# Mutating a minibinder against a bacterial secretion sorting domain

The target is a bacterial secretion system C-terminal sorting domain-containing protein.

Target sequence: MYQNYPNPFNPSTTLRYSIPKESVVKLKIYNLLGKEVASLVNNSQPAGVYKYSFDGSNLSSGIYFIYLQAGDFVQTRKMTLLK

Starting minibinder: SEEEDSLKFLARLVRIYGKRSPKIRELFDRFLRRVRENPEKFDELVKEFLLAFMDELEKEEEEEQ

Predicted starting complex, target first:
């Protein structure tokens, strides 16, 4: 998973990842309290490169966590919303 | 409850990353102890843990490169 761009963002950013084989993908956003604030992907995806726009208009400024799970693979990155 | 959901997320992160990082396990043990001692500070303690957790992950990524 690549770093989101722009970062810091206001109010939108692009999330980008690649998966090498078909996997059940979960792409979720969590706040600093460990609470899920968005679920962008929760389904099977074929091998490929994916881009999703994330809109933080209804969220407070702060640090958020991008959680990507593809099968057994998990990666986490942080992103910063500056309104 | 929201606290239980937050704990489940934190426990998942520690399970995944804590096997290769004693520091991440130490951060989580400290978090649990502080929550037991000061339950009213749960949200503050979660925030402190997650920030320290991500800082540790960034150090590990630098070492792997």
């Amino acid at each position: 998973m690549y770093q989101n761009y722009p970062n810091p963002f206001n109010p939108s950013t692009t999330l980008r990842y690649s998966i090498p084989k078909e996997s059940v993908v979960k792409l979720k956003i969590y706040n600093l309290l460990g609470k899920e604030v968005a679920s962008l992907v929760n389904n099977s995806q074929p091998a490929g490169v994916y881009k999703y726009s994330f809109d933080g208009s209804n969220l407070s400024s702060g640090i958020y966590f991008i959680y990507l799970q593809a099968g057994d693979f998990v990666q986490t990155r942080k992103m910063t919303l500056l309104k | 409850s929201e606290e239980e959901d937050s704990l489940k997320f934190l426990a998942r992160l520690v399970r995944i990353y804590g096997k290769r990082s004693p520091k991440i396990r130490e951060l989580f043990d400290r978090f649990l102890r502080r929550v037991r001692e000061n339950p009213e500070k749960f949200d503050e303690l979660v925030k402190e843990f997650l920030l320290a957790f991500m800082d540790e992950l960034e150090k590990e990524e630098e070492e792997e490169q």

All structures and outcomes here are computed, not measured: each effect comes from comparing the scores of predicted interfaces.

## Trial 1: L51→A

The binder's L51, on helix 3, rests against the target's L32. What happens when it shrinks to alanine?

The variant is inferior by the score, and the starting design stays. No reliable binding pose emerges. Alanine keeps only a methyl group, which probably cannot cover the hydrophobic L32 as leucine does.

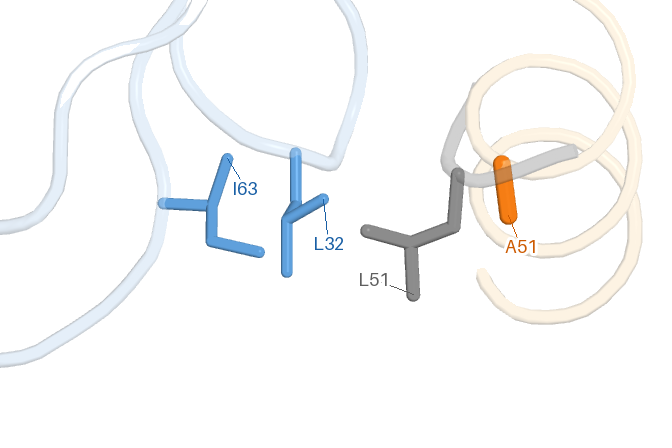
L51→A near target L32 and I63, with the old side chain in gray, the new one in orange and target residues in blue. Throughout, dashed lines are the polar contacts of just the one model drawn; the text counts only contacts that most of the models share.

## Trial 2: R12→M + M54→W

The binder's R12, on helix 1, lies against target Y67, while M54, on helix 3, touches target F65, T76, R77 and K78. How do methionine and tryptophan fare in their places?

Predicted binding is essentially unchanged, and neither mutation is kept. M12 still meets Y67, suggesting that a nonpolar chain can stand in for arginine's stem. W54 retains F65 and K78 but leaves T76 and R77, and the salt bridge from binder D55 to K78 disappears. The two mutations could be neutral or could offset each other.

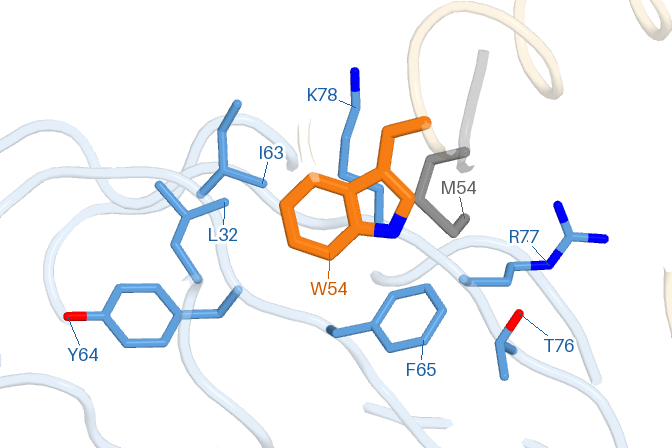
M54→W among target residues including F65, T76, R77 and K78.

## Trial 3: F9→D + L13→I

On helix 1, the binder's F9 sits against target Y30 and G34, and L13 just grazes target T76. What follows from aspartate at 9 and isoleucine at 13?

The result is a predicted loss, and the pair is dropped. The binder cannot be placed with confidence. Swapping an aromatic ring for a short, charged group looks the likelier cause, though the isoleucine may contribute.

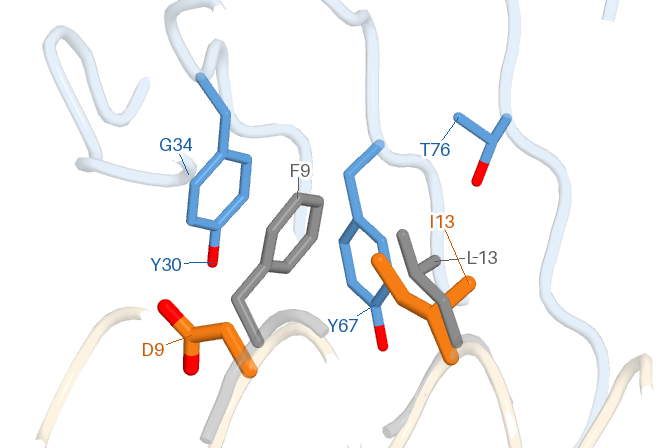
F9→D + L13→I laid onto the earlier design's pose, with target Y30, G34, Y67 and T76.

## Trial 4: L50→W

The binder's L50, on helix 3, touches both L32 in a target loop and F65 in a target strand. What does a larger hydrophobic side chain do here?

Predicted binding is reduced, so leucine stays. The variant has no dependable pose. A plausible reading is that the space between these residues suits leucine's shape and cannot take tryptophan's rigid double ring.

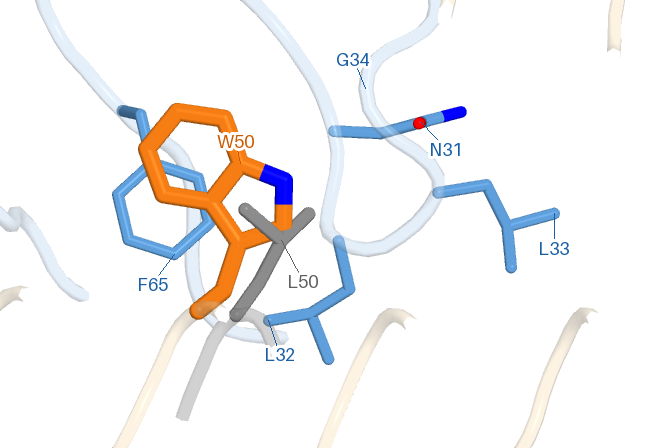
L50→W beside target L32, L33 and F65.

## Trial 5: L13→S

The binder's L13 makes only glancing contact with target T76. How does a small, polar serine compare?

It is inferior by the score and is discarded, with no convincing pose for the complex. So faint a contact hardly explains this. Leucine may help pack the binder's own helices, a job serine would do poorly.

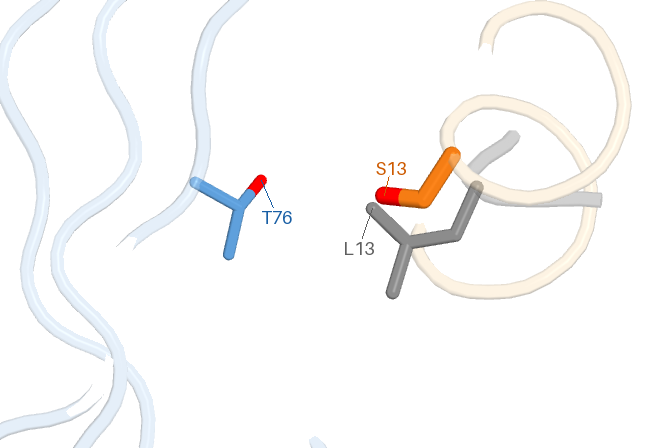
L13→S near target T76.

## Trial 6: D5→E + M54→A

The binder's D5, on helix 1, only brushes target G34, while M54 spreads across target F65, T76, R77 and K78. What comes of lengthening the first and shortening the second?

The pair brings a large predicted gain and becomes the best design so far. A54 keeps F65 and K78. Binder L57 now settles against T76 and binder Y17 gains a hydrogen bond to it, although D55 loses its salt bridge to K78. E5 lies near the target's like-charged E36, which is no obvious benefit.

Trimming residue 54 may let its neighbours approach the target strand. Still, tryptophan there brought no net penalty in trial 2, and neither of the present mutations is tested alone, so the credit belongs to the pair.

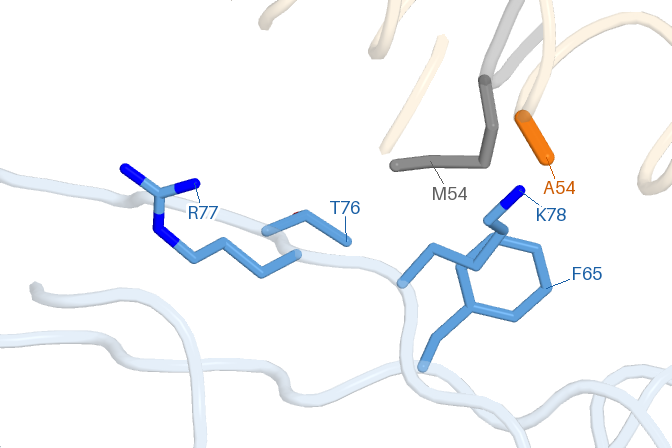
M54→A facing target F65, T76, R77 and K78.

## Trial 7: E40→K

The binder's E40 sits in a loop, without lasting contact with the target. Does reversing its charge matter?

Predicted binding stays about level, and the mutation is not adopted. K40 makes no lasting contact either, so the charge is probably too remote to count.

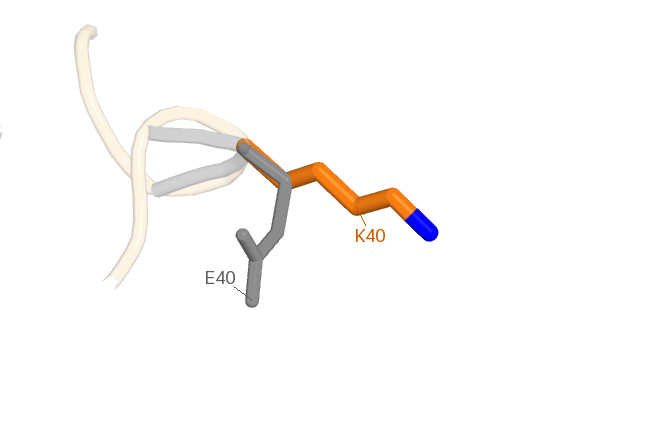
E40→K, with no target residue close enough to be drawn.

## Trial 8: F9→L

The ring of binder F9 lies on target Y30 and G34. What changes with leucine, which is hydrophobic but not aromatic?

The variant is far inferior by the score, and F9 stays. L9 touches the same residues, but binder Y17 loses the hydrogen bond to target T76 gained in trial 6. Glycine has no side chain, so G34 leaves a flat patch of backbone that a ring probably covers better than a branched chain does. Touching the same partners need not mean fitting them equally well.

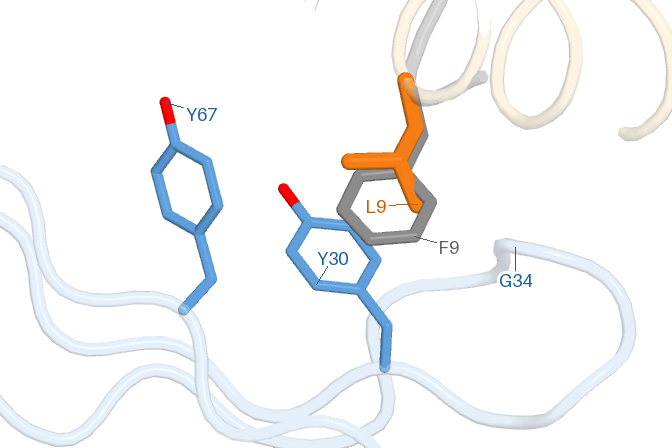
F9→L beside target Y30, G34 and Y67.

## Trial 9: K47→R

The binder's K47, on helix 3, leans on target L32. How does arginine, another long, positive side chain, compare?

The score barely moves, so lysine remains. R47 also leans on L32, and binder R12 picks up a hydrogen bond to target Y67 without evident benefit. The contact at 47 probably uses the hydrocarbon stem that both residues offer.

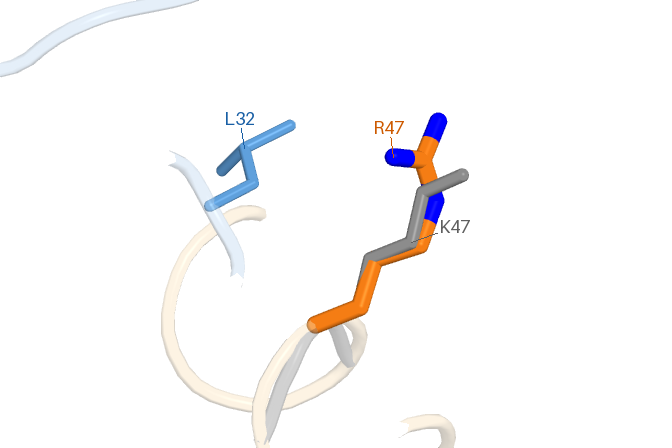
K47→R next to target L32.

## Trial 10: V46→Y + E61→D

On helix 3, the binder's V46 touches target L33, and E61 forms a salt bridge with target R77. What if the valine grows to tyrosine while the glutamate shortens to aspartate?

A large predicted loss follows, and both mutations are set aside. No trustworthy pose is found. Tyrosine may crowd the loop around L33, and aspartate may fall short of R77, but this trial cannot separate the two.

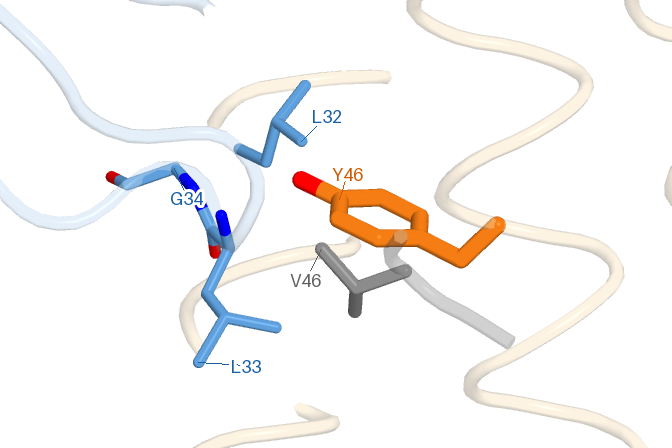
V46→Y near target L32, L33 and G34.

## Trial 11: E5→P + F9→D

The binder's E5 lies near the similarly charged target E36, and F9 covers target Y30 and G34. How do proline and aspartate serve at these sites?

Predicted binding is sharply reduced, and the pair is rejected. The binder's placement becomes uncertain. Proline removes a possible repulsion but tends to disrupt helices, and aspartate again takes away the ring. Every variant lacking F9 has scored lower, though only F9→L isolates that position.

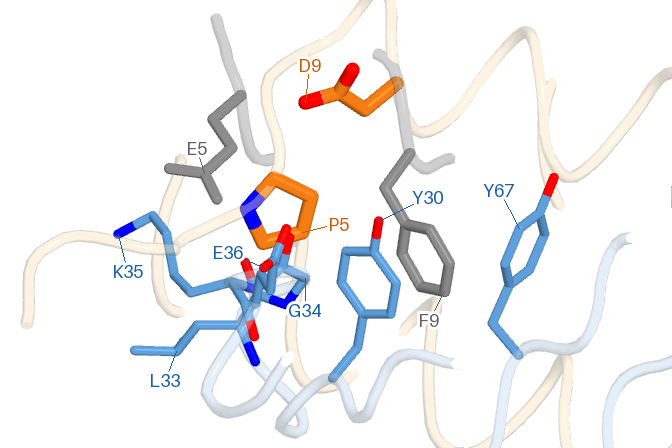
E5→P + F9→D laid onto the earlier design's pose, with target residues including Y30, G34 and E36.

## Trial 12: E2→D

Near the start of helix 1, the binder's E2 rests on target K35 and forms a salt bridge with it. What does a shorter acid do?

Predicted binding is much the same, and E2 is retained. D2 preserves both interactions, and binder E5 now touches K35 too. Lysine's flexibility probably lets it meet either acid.

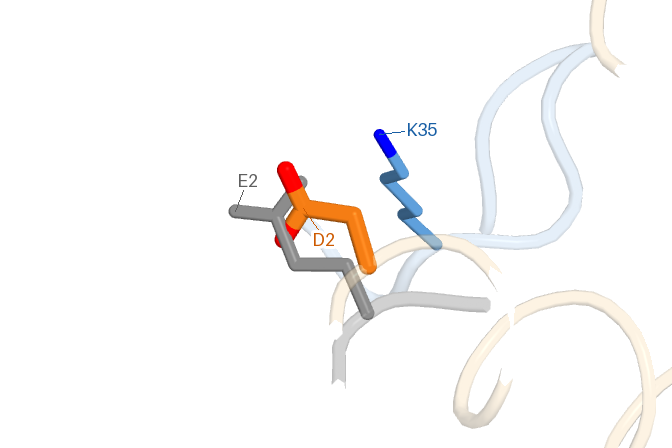
E2→D beside target K35.

## Trial 13: I16→V

The binder's I16, on helix 1, contacts V74 on a target strand. What is the effect of valine, one carbon smaller?

This variant is superior by the score and becomes the best design so far. V16 still meets V74, and binder L13 now packs against target T76. Binder Y17 gives up the hydrogen bond gained in trial 6 but keeps its original one to the T76 backbone. The smaller side chain may let helix 1 sit more snugly, and the forfeited bond appears dispensable.

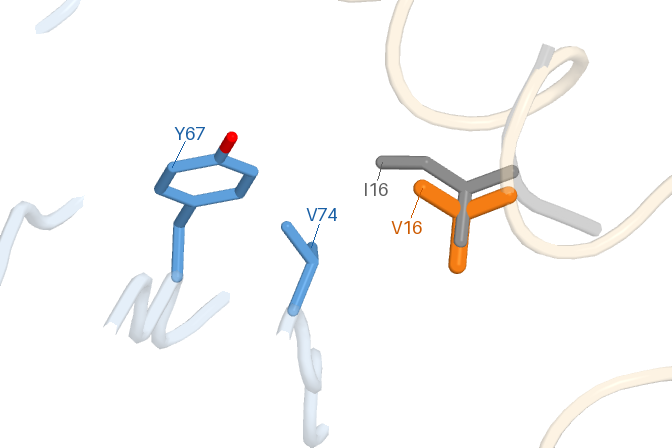
I16→V near target Y67 and V74.

## Trial 14: S6→A + D43→N

The binder's S6, on helix 1, hydrogen bonds to the backbone of target L33 and touches G34. D43, on helix 3, lies against L33. What happens when one loses its hydroxyl and the other its charge?

There is no clear predicted gain or loss, and neither mutation is carried forward. A6 loses the hydrogen bond but stays on G34, while N43 stays on L33. An uncharged amide of aspartate's size can plausibly make the same contact with a leucine.

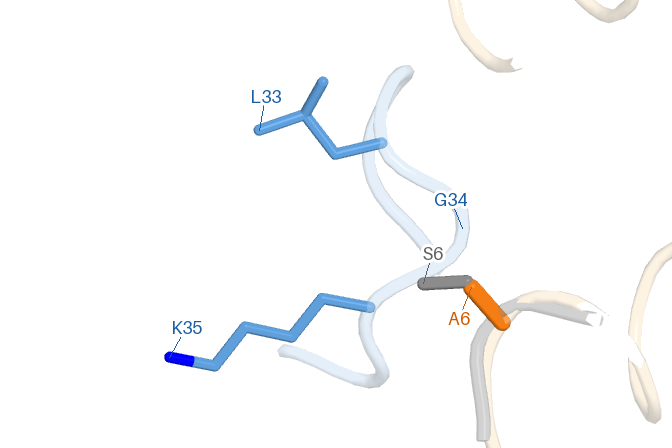
S6→A beside target L33, G34 and K35.

## Trial 15: L50→I

The binder's L50 bridges target L32 and F65. How does its isomer, isoleucine, perform?

The predicted loss is large, so L50 remains. I50 touches L32, F65 and now L33, but the surrounding contacts rearrange. Binder K47 leaves L32, binder F53 moves from F65 to T76, and binder L13 reaches Y67. Isoleucine branches closer to the backbone, which may shift how the helix sits. Together with L50→W, this suggests that the site depends on shape as well as hydrophobicity.

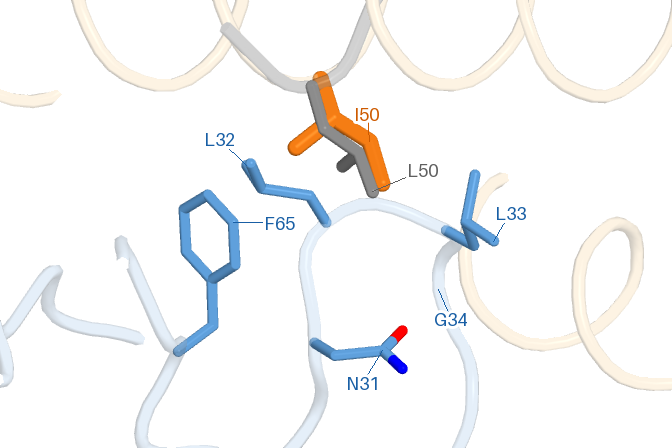
L50→I among target residues including L32, L33 and F65.

## Trial 16: N38→D + L45→T

Neither the binder's N38, in a loop, nor its L45, on helix 3, stays in touch with the target. What do aspartate and threonine change?

Predicted binding is about the same, and the pair is not kept. The new residues also lack steady target contacts, which likely explains the indifference.

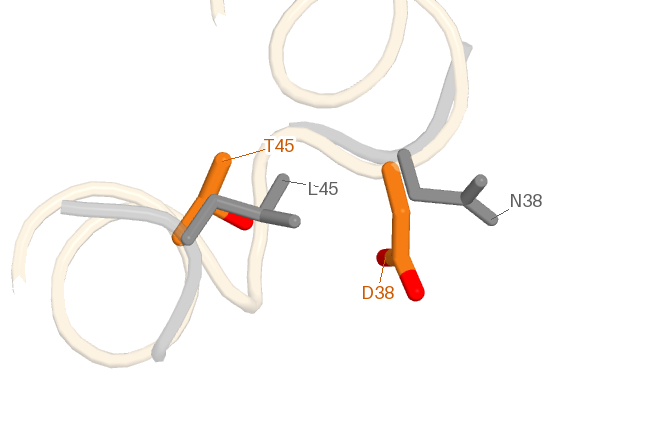
N38→D + L45→T, with no target residue close enough to be drawn.

## Trial 17: S6→A

The binder's S6 touches target G34 and hydrogen bonds to the backbone of L33. What does alanine do without an accompanying mutation?

The score is effectively unchanged, and serine stays. A6 again keeps G34 and loses the hydrogen bond. That bond seems to add little, so the level result of trial 14 probably did not conceal opposing effects.

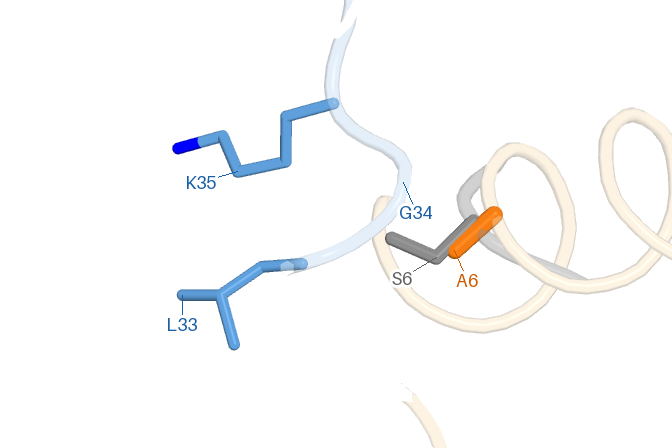
S6→A next to target L33, G34 and K35.

## What the predictions favor

The best design overall comes from trial 13 and carries D5→E + M54→A + I16→V. It is far superior to the start by the score, and its interface is predicted with confidence.

Final sequence: SEEEESLKFLARLVRVYGKRSPKIRELFDRFLRRVRENPEKFDELVKEFLLAFADELEKEEEEEQ

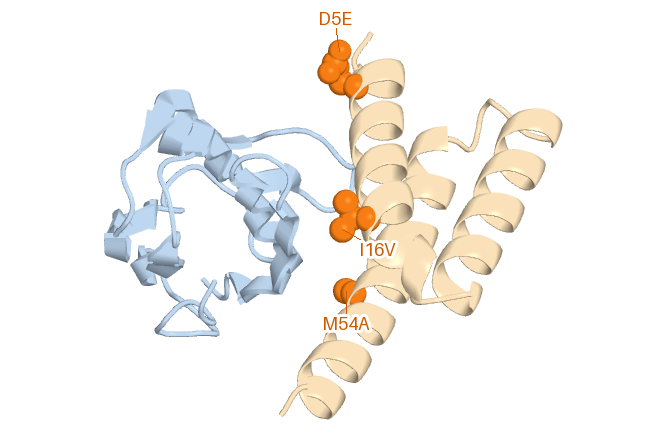
The final complex, with the target in pale blue, the binder in pale orange and the side chains that differ from the start as orange spheres.

The predictions favor well-fitted hydrophobic side chains around the target's Y30, its L32–G34 loop and F65. On the binder, that means an aromatic ring at 9 and leucines at 50 and 51. Along the target's V74–K78 strand, they favor leucine at 13, valine over isoleucine at 16, and alanine at 54, the last tested only together with E5. Binder Y17 and L57 also meet T76, though neither was varied.

Binder acids at 2, 58 and 61 pair with target K35, K78 and R77 respectively, and either acid serves at 2. The modelled interface also tolerates alanine at 6, arginine at 47, and the changes tried away from the target at 38, 40 and 45.

The predictions argue against losing the ring at 9, putting serine at 13, enlarging or rebranching L50, or trimming L51 to alanine. Proline at 5, isoleucine at 13, tyrosine at 46 and aspartate at 61 also call for caution, though each appeared only in a lower-scoring pair.